Changing a nanobody against an Aeropyrum peptide-domain protein

The target was a plant antimicrobial peptide domain-containing protein from Aeropyrum.

Target sequence: MGSGDNGRESLEEALERTLEELSLLIGKKLVGVALSTYALELVFEDCRVVAVSPSPGIPELRVSSLEEGECRCLKECLEKHGIGKEETQDCMDACIESTYKEAGGGEG

Starting nanobody, numbered sequentially along the chain: DVQLVESGGGLVQPGGSLRLSCAASGRPISRQPTGWFRQAPGKEREFVVAINVYGDTADAVSLEGRFTISRDNAKNTVYLQINSLRPEDTAVYYCASYRGWRGNLSPRPSKYAYWGQGTLVTVSS

In silico complex, binder last:
């Protein structure tokens, strides 16, 4: 059954899904804050992230789960370099790149 | 492994529009930033536009907003909409997967780990 005839109601559904996702964070500790190129990132102890991105008007909130390697990389780089530093961003890029590569034999 | 395949290139008239596709496999495009680059004969690869995991975008200012990136996570595909085509837009267009953090965007090709084969766009009168 398609819901296509009410296709603009998705805004209300999107808000409800976002509320549900945020509610899972109630009682969880905020364990990190990072600033990527265009987003302020709030990181919780279960490795969920709330990204706050600029937009014309109201900032957008997006909730997602970090992969295990991403979560480790973020924590390591924040401990080493601190919040809001270019070095932290470079650290996260390099750390993620190392989890991304295969056994390291393919590219030189 | 991420594999990227561009399509949609071809011969178009100046002032026209074209939409390029970048079909990804191996890893969801929702998990890493993606960029579009282009390379004209005899020139270095040039940044066009990119999108991060959160949906934020950044484009090359010199292109005057004529290039728009979008994505369809369900089809695992990234798109490049090119409007008001000019002869200087003639190039091979590449999509690429960002090497680093999900929230970052970069105009530097060295920041991208996986590249498609490219699709040729030719603009002629």
């Amino acid at each position: 059954m398609g819901s296509g005839d009410n296709g603009r109601e998705s805004l209300e559904e999107a808000l409800e899904r976002t509320l549900e996702e945020l509610s899972l964070l109630i009682g969880k500790k905020l364990v990190g804050v990072a600033l990527s190129t265009y987003a302020l990132e709030l990181v919780f102890e279960d490795c969920r992230v709330v990204a706050v991105s600029p937009s014309p008007g109201i900032p957008e909130l997006r909730v997602s789960s970090l992969e295990e390697g991403e979560c480790r990389c973020l924590k390591e780089c924040l401990e080493k370099h601190g919040i809001g530093k270019e070095e932290t961003q470079d650290c996260m890029d390099a750390c993620i790149e190392s989890t991304y590569k295969e056994a390291g034999g393919g590219e030189g | 492994d991420v594999q990227l395949v561009e399509s949609g290139g071809g011969l178009v008239q100046p002032g026209g529009s074209l939409r390029l596709s970048c079909a990804a496999s191996g890893r969801p495009i929702s998990r890493q930033p993606t960029g579009w680059f282009r390379q004209a004969p005899g020139k270095e690869r040039e940044f066009v536009v990119a999108i991060n995991v959160y949906g934020d975008t950044a484009d090359a200012v010199s292109l005057e907003g004529r290039f728009t990136i979008s994505r369809d996570n369900a089809k695992n595909t990234v798109y490049l909409q090119i409007n008001s085509l000019r002869p200087e837009d003639t190039a091979v267009y590449y999509c690429a997967s960002y090497r680093g953090w999900r929230g970052n965007l970069s105009p530097r090709p060295s920041k991208y780990a996986y590249w498609g084969q490219g699709t040729l766009v030719t603009v002629s009168s």

All structures and effects on binding described here came from a computational assessment of the interface, not from experiments.

The first candidate had glycine in place of the binder's Tyr54 and leucine in place of its Tyr98. The pair was predicted to be strongly deleterious, and no reliable pose emerged. Tyr54 in CDR2 had rested against the target's Ala39, Glu41 and Ala51 and hydrogen-bonded to Glu41, while Tyr98 in CDR3 had hydrogen-bonded to the target's Asp93. Neither replacement could supply those side-chain bonds, and the starting design remained the template.

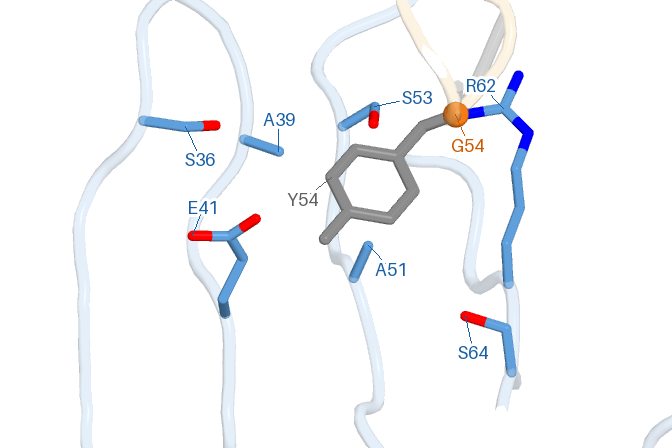
Glycine in place of Tyr54, overlaid on the template's pose near target Ala39, Glu41 and Ala51, with the old side chain gray, the new residue orange and the target blue. The close-ups each come from a single predicted structure, whose polar contacts are dashed; the description keeps to bonds found in a majority of the models.

With lysine in place of the binder's Arg27, asparagine in place of Tyr54 and isoleucine in place of Arg99, the modelled interface deteriorated sharply, leaving the pose uncertain. Arg27 had made no stable contact, but Arg99 had formed a salt bridge with the target's Glu97. Losing that charge or the ring at 54 could explain the result.

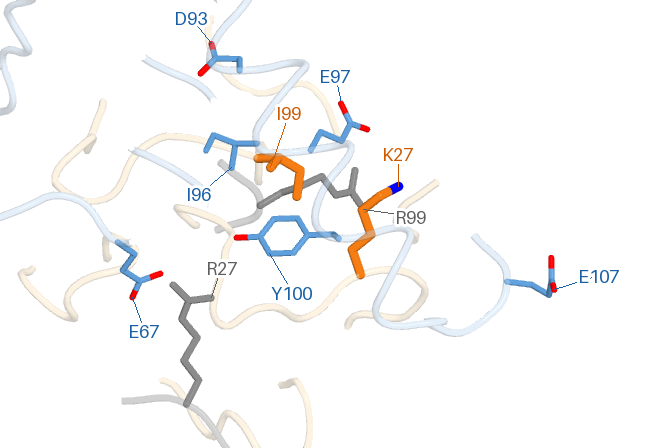
Isoleucine in place of Arg99 and lysine in place of Arg27, with target Glu67, Glu97 and Tyr100.

The next candidate put methionine in place of the binder's Tyr54, leucine in place of Asp56 and phenylalanine in place of Gly100. This was predicted to be highly deleterious, with no trustworthy pose. Asp56 had hydrogen-bonded to the target's Ser53, which leucine's side chain could not do. Gly100 had just grazed the target's Asp93 and Ile96, where a ring may have lacked room.

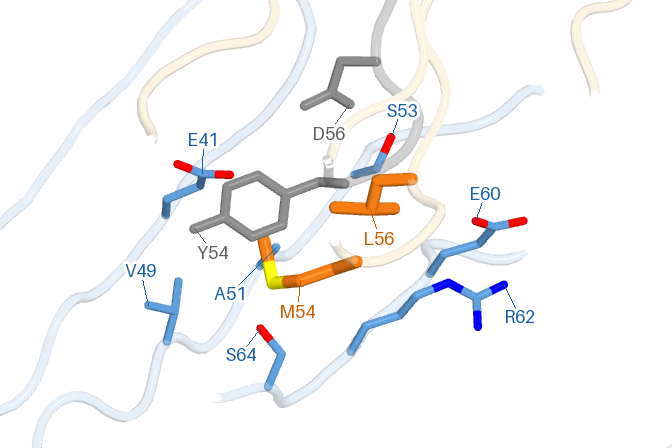
Methionine in place of Tyr54 and leucine in place of Asp56, near target Glu41, Ala51 and Ser53.

Phenylalanine in place of the binder's Tyr54, with leucine in place of Gly103, made the modelled interface deteriorate severely and gave no dependable pose. Phenylalanine kept the ring but lacked the hydroxyl for bonding to the target's Glu41. Leucine added bulk where the CDR3 backbone had bonded to the target's Ser36, so either change could have been responsible.

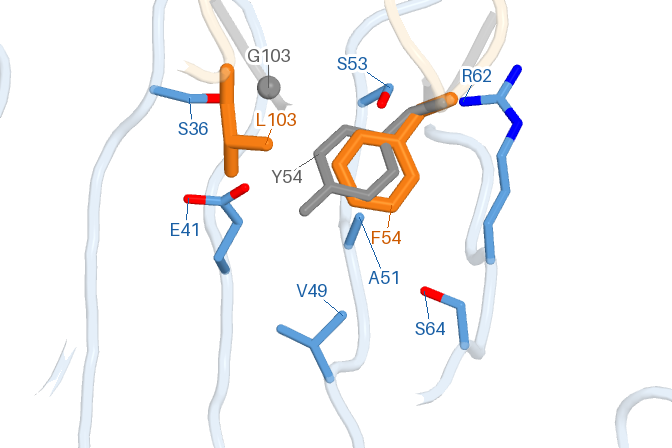
Phenylalanine in place of Tyr54 and leucine in place of Gly103, overlaid on the template's pose by target Ser36 and Glu41.

Another candidate carried asparagine in place of the binder's Asp56, serine in place of Gly103 and serine in place of Tyr114. The modelled interface improved, and this became the template. Asn56 still lay against the target's Tyr38 and bonded to its Ser53, while shedding a negative charge that may have been unwelcome on this acidic protein. Ser103 only brushed the target, and Ser114 made no stable contact. The backbone bond from 103 to the target's Ser36 disappeared, as did the binder's Asn104 bonds to target Thr37 and its Gln32 packing against target Tyr100. The contacts thus did not explain the gain.

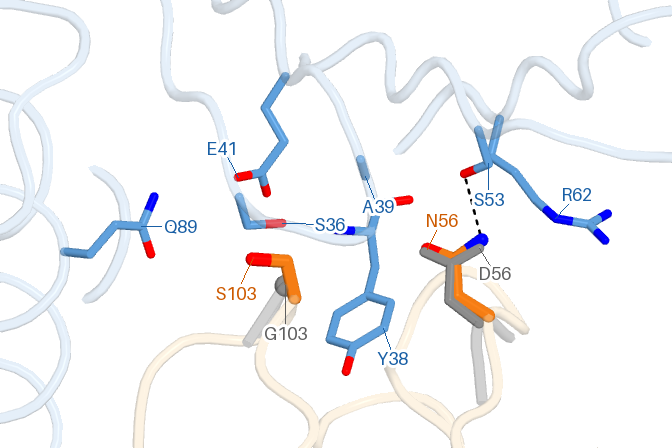
Asparagine in place of Asp56 and serine in place of Gly103, with target Ser36, Tyr38 and Ser53.

Threonine in place of the binder's Arg31, phenylalanine in place of Gln32 and tyrosine in place of Trp101 were together predicted to be strongly deleterious. In CDR1, Thr31 lost the salt bridge to the target's Glu67, and Phe32 found no lasting partner. Tyr101 kept the tryptophan's hydrogen bonds to the target's Glu41 and Asp93 and its packing with Met92, but no longer packed against Leu66, Glu70, Leu74 or Ile96. The smaller ring apparently underfilled this largely hydrophobic patch, and the template was kept.

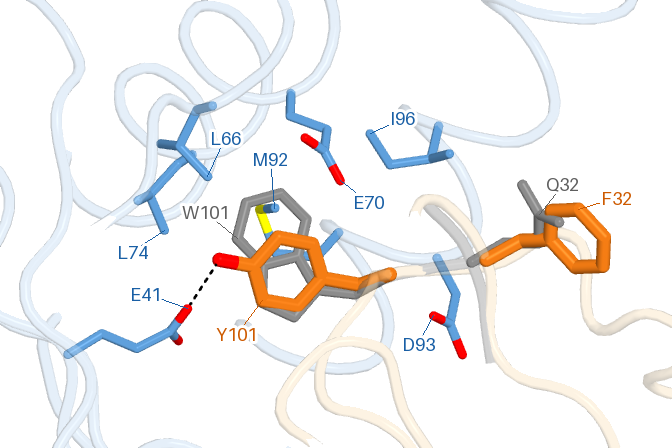
Tyrosine in place of Trp101 and phenylalanine in place of Gln32, with target Leu66, Leu74, Met92 and Ile96.

When the binder received isoleucine in place of Tyr54, glutamine in place of Asn56 and phenylalanine in place of Gly100, the modelled interface deteriorated greatly and could not be reliably placed. Isoleucine offered the target's Glu41 no side-chain hydrogen bond, and the longer glutamine may have overshot its Ser53. Crowding at 100 was again possible.

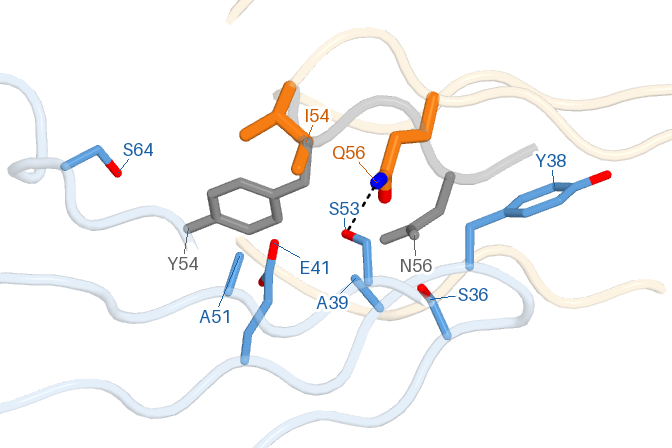
Isoleucine in place of Tyr54 and glutamine in place of Asn56, near target Tyr38, Glu41 and Ser53.

Aspartate in place of the binder's Tyr54, alongside tryptophan in place of Asn56, was predicted to be severely deleterious. No credible pose was found. Aspartate would have brought a negative charge beside the target's Glu41, and tryptophan was a bulky substitute for the small amide that had bonded to the target's Ser53.

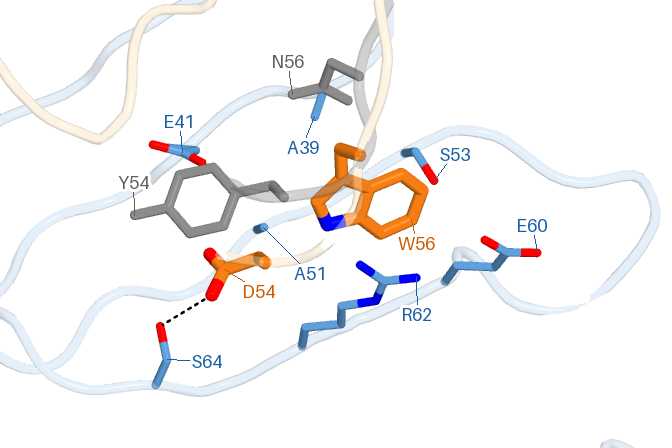
Aspartate in place of Tyr54 and tryptophan in place of Asn56, near target Glu41, Ala51 and Ser53.

A candidate with arginine in place of the binder's Tyr98, glycine in place of Ser103 and tyrosine in place of Ser114 was predicted to be highly deleterious, and its pose was unresolved. The latter two changes merely restored starting residues, which cast suspicion on Arg98. Although its charge complemented the target's Asp93, it may not have reproduced the tyrosine's packing and hydrogen bond there.

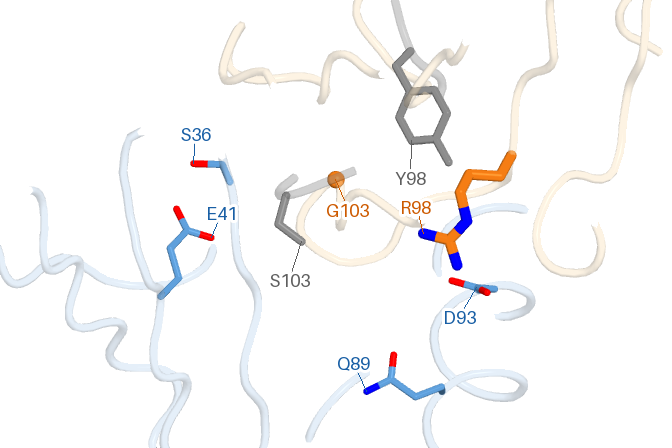
Glycine in place of Ser103 and arginine in place of Tyr98, with target Ser36 and Asp93.

The modelled interface deteriorated steeply with tyrosine in place of the binder's Arg31 and tyrosine in place of Ser103, yielding no convincing pose. The first change removed the charge paired with the target's Glu67. The second may have been too large for a spot where serine already skimmed the target's Ser36, Tyr38, Glu41 and Gln89.

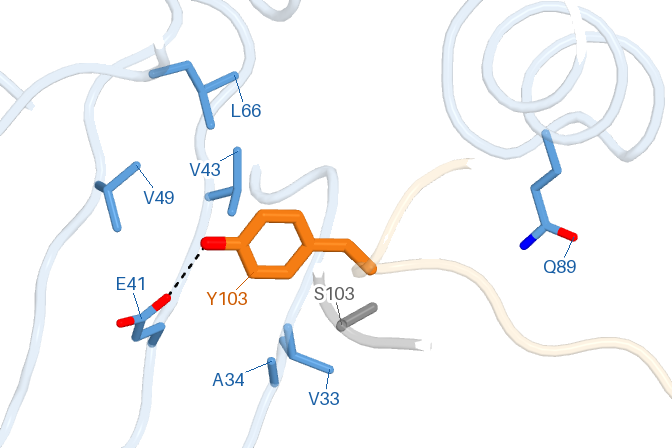
Tyrosine in place of Ser103, with target Glu41, Val49 and Gln89.

Histidine in place of the binder's Tyr54, with methionine in place of Leu105, was predicted to be deleterious. His54 still bonded to the target's Glu41 and packed against its Ala51, but lost the packing with Ala39, so a smaller polar ring seemed only a partial substitute. Met105 rested on the target's Tyr38 as leucine had. Elsewhere, the binder's Arg27 met target Tyr100 and Asn104 bonded to target Gln89, while Arg102 lost its bond to the target's Ser65 backbone. Neither change was kept.

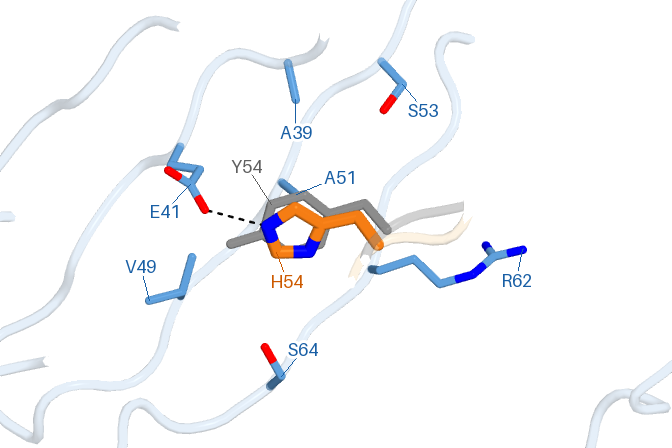
Histidine in place of Tyr54, among target Ala39, Glu41 and Ala51.

With histidine in place of the binder's Gln32 and aspartate in place of Ser103, the modelled interface deteriorated heavily and lacked a reliable pose. Gln32 had only grazed the target's Tyr100, so the likelier cause was the new negative charge at 103, close to the target's Glu41.

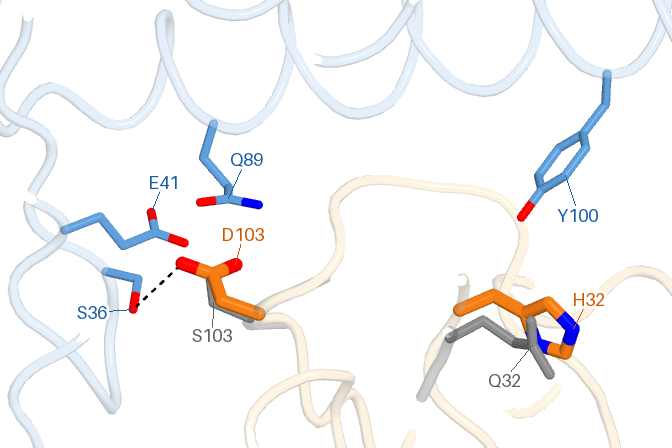
Aspartate in place of Ser103 and histidine in place of Gln32, with target Glu41, Gln89 and Tyr100.

Glycine in place of the binder's Tyr54, leucine in place of Gly100 and alanine in place of Lys111 were jointly predicted to be strongly deleterious, leaving the pose in doubt. They removed the ring beside the target's Glu41, added bulk near its Ile96 and eliminated the lysine's salt bridge to its Asp93. Their effects could not be separated.

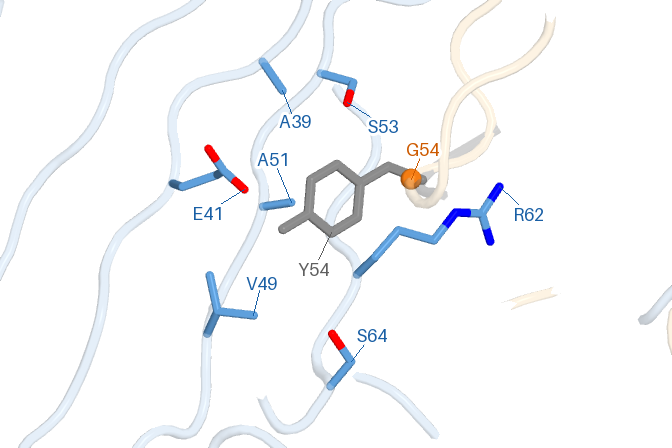
Glycine in place of Tyr54, overlaid on the template's pose near target Ala39, Glu41 and Ala51.

The following candidate had serine in place of the binder's Tyr98, alanine in place of Arg99 and isoleucine in place of Trp101. The modelled interface deteriorated drastically, with no dependable pose. These residues had covered the target's helical surface around Met92, Asp93, Ile96, Glu97 and Tyr100, and smaller side chains probably left much of it bare.

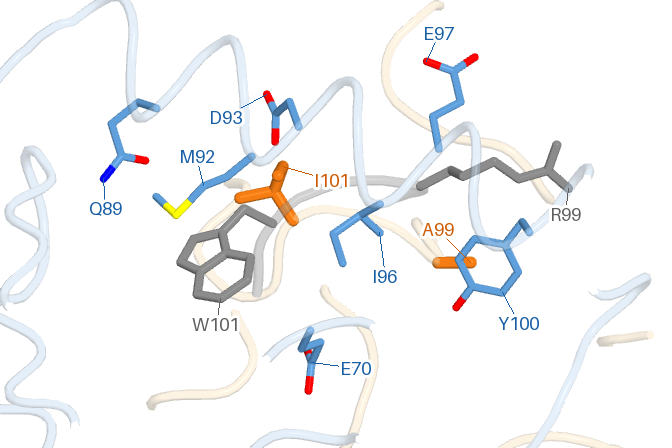
Isoleucine in place of Trp101 and alanine in place of Arg99, overlaid on the template's pose by target Met92, Ile96 and Glu97.

Combining lysine in place of the binder's Tyr54, serine in place of Asn56 and lysine in place of Arg99 was predicted to be severely deleterious. No trustworthy pose resulted. Lys54 might have paired with the target's Glu41, but it had no flat ring to lay over the neighbouring alanines. The shorter Ser56 may also have lost the packing against the target's Tyr38.

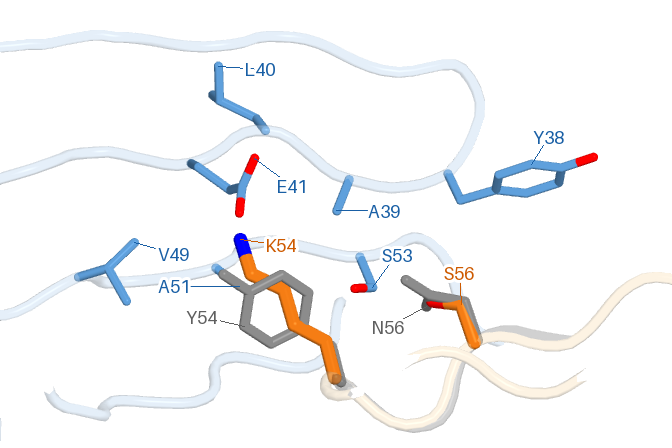
Lysine in place of Tyr54 and serine in place of Asn56, overlaid on the template's pose near target Tyr38, Ala39 and Glu41.

Leucine in place of the binder's Arg99, lysine in place of Arg102 and proline in place of Ser103 made the modelled interface deteriorate sharply, without a credible pose. Arg102 had bonded to the target's Ser64 and Ser65 backbone, leaned on Leu66 and formed a salt bridge with Glu70. Lysine kept the charge but not arginine's broad hydrogen-bonding head, and proline may have distorted the loop.

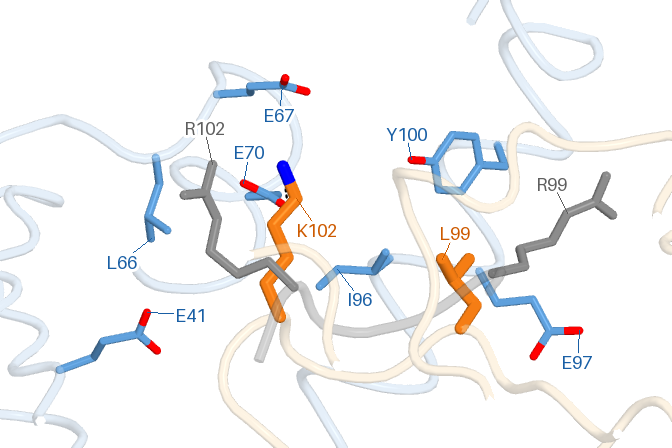
Lysine in place of Arg102 and leucine in place of Arg99, with target Leu66, Glu70 and Glu97.

For leucine in place of the binder's Arg31, leucine in place of Tyr54 and phenylalanine in place of Leu105, the predicted effect was highly deleterious, and the pose was uncertain. The leucines could preserve neither the salt bridge to the target's Glu67 nor the hydrogen bond to its Glu41. Whether Phe105 suited the target's Tyr38 could not be judged.

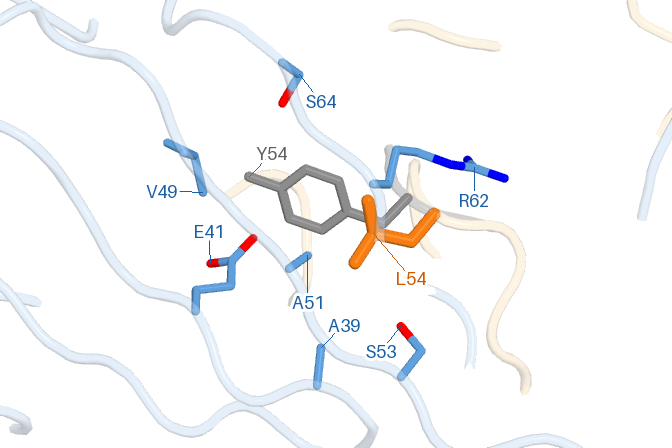
Leucine in place of Tyr54, near target Ala39, Glu41 and Ala51.

Aspartate in place of the binder's Thr57, together with methionine in place of Leu105, was predicted to be beneficial, and this candidate became the template. Position 57 made no stable contact before or after, and Met105 kept the packing against the target's Tyr38. The binder's Ser103 gained a hydrogen bond to target Ser36, while Arg99 stopped packing against target Glu97. A subtle loop adjustment may have helped, though neither change could be credited alone. Met105 being tolerated here suggested that His54 had caused the earlier decline when the two were paired.

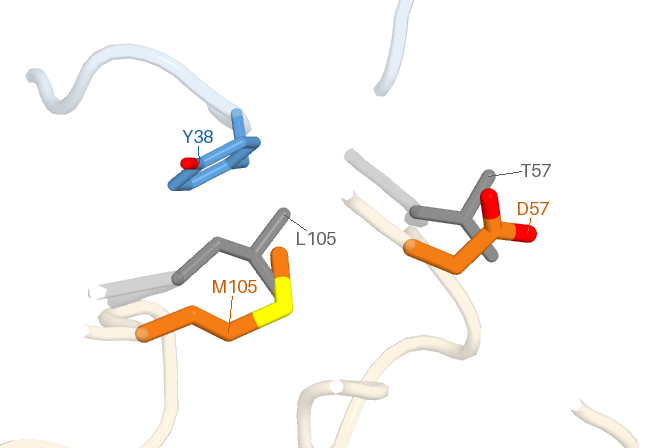
Methionine in place of Leu105 and aspartate in place of Thr57, with target Tyr38.

With lysine in place of the binder's Arg99, asparagine in place of Trp101 and lysine in place of Arg102, the modelled interface deteriorated greatly and gave no reliable pose. Asparagine was probably too small and polar for the target's Leu66, Leu74, Met92 and Ile96, and Lys102 may have lost the bonds to the target's Ser64 and Ser65. The template stood.

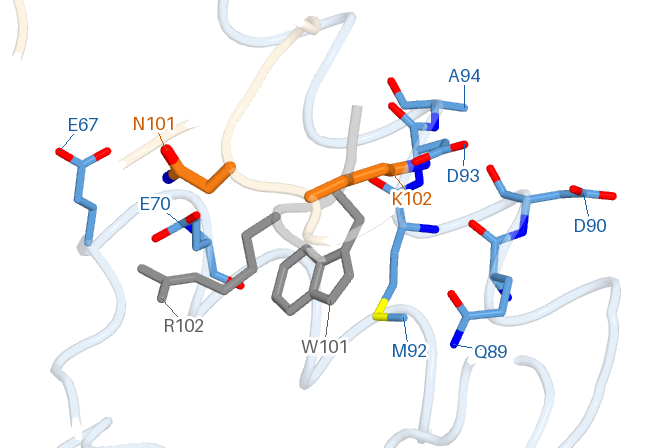
Asparagine in place of Trp101 and lysine in place of Arg102, overlaid on the template's pose near target Glu70, Met92 and Asp93.

The best design overall therefore carried Asn56, Asp57, Ser103, Met105 and Ser114. Its modelled interface improved on the starting one and was predicted with moderate confidence.

Final sequence: DVQLVESGGGLVQPGGSLRLSCAASGRPISRQPTGWFRQAPGKEREFVVAINVYGNDADAVSLEGRFTISRDNAKNTVYLQINSLRPEDTAVYYCASYRGWRSNMSPRPSKYASWGQGTLVTVSS

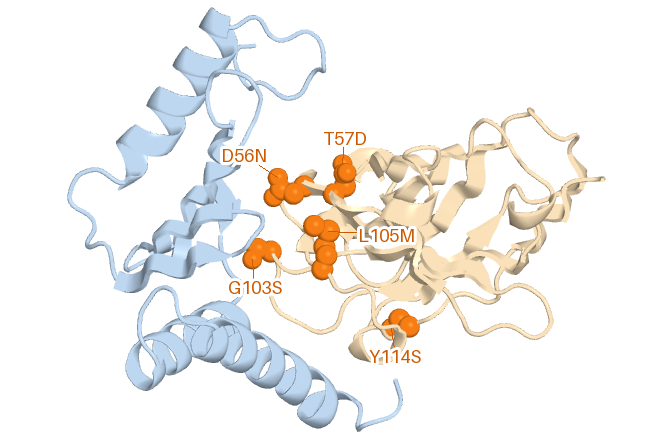
The whole final complex, with the target pale blue, the binder pale orange and side chains that differ from the start as orange spheres.

The predictions favored large aromatic side chains able to both pack and hydrogen-bond: the binder's Tyr54 over the target's Ala39, Glu41 and Ala51, Trp101 against its Glu41, Leu66, Leu74, Met92 and Ile96, and Tyr98 at its Asp93. Around these, they favored positive charges facing the acidic surface, with the binder's Arg27 and Arg31 at target Glu67, Arg102 at target Glu70, and Lys111 at target Asp93 and Glu97. The binder's Arg99 lay against target Tyr100.

The preferred design also had small, neutral polar residues at binder positions 56, 103 and 104, bonding respectively to the target's Ser53, Ser36, and Gln89 and Asp93, with methionine at 105 against the target's Tyr38. The predictions argued against replacing the binder's aromatic anchors or contacting arginines, adding bulk at 100 or 103, and placing acids near the target's Glu41. Because every candidate combined changes, these preferences for single positions remained inferences.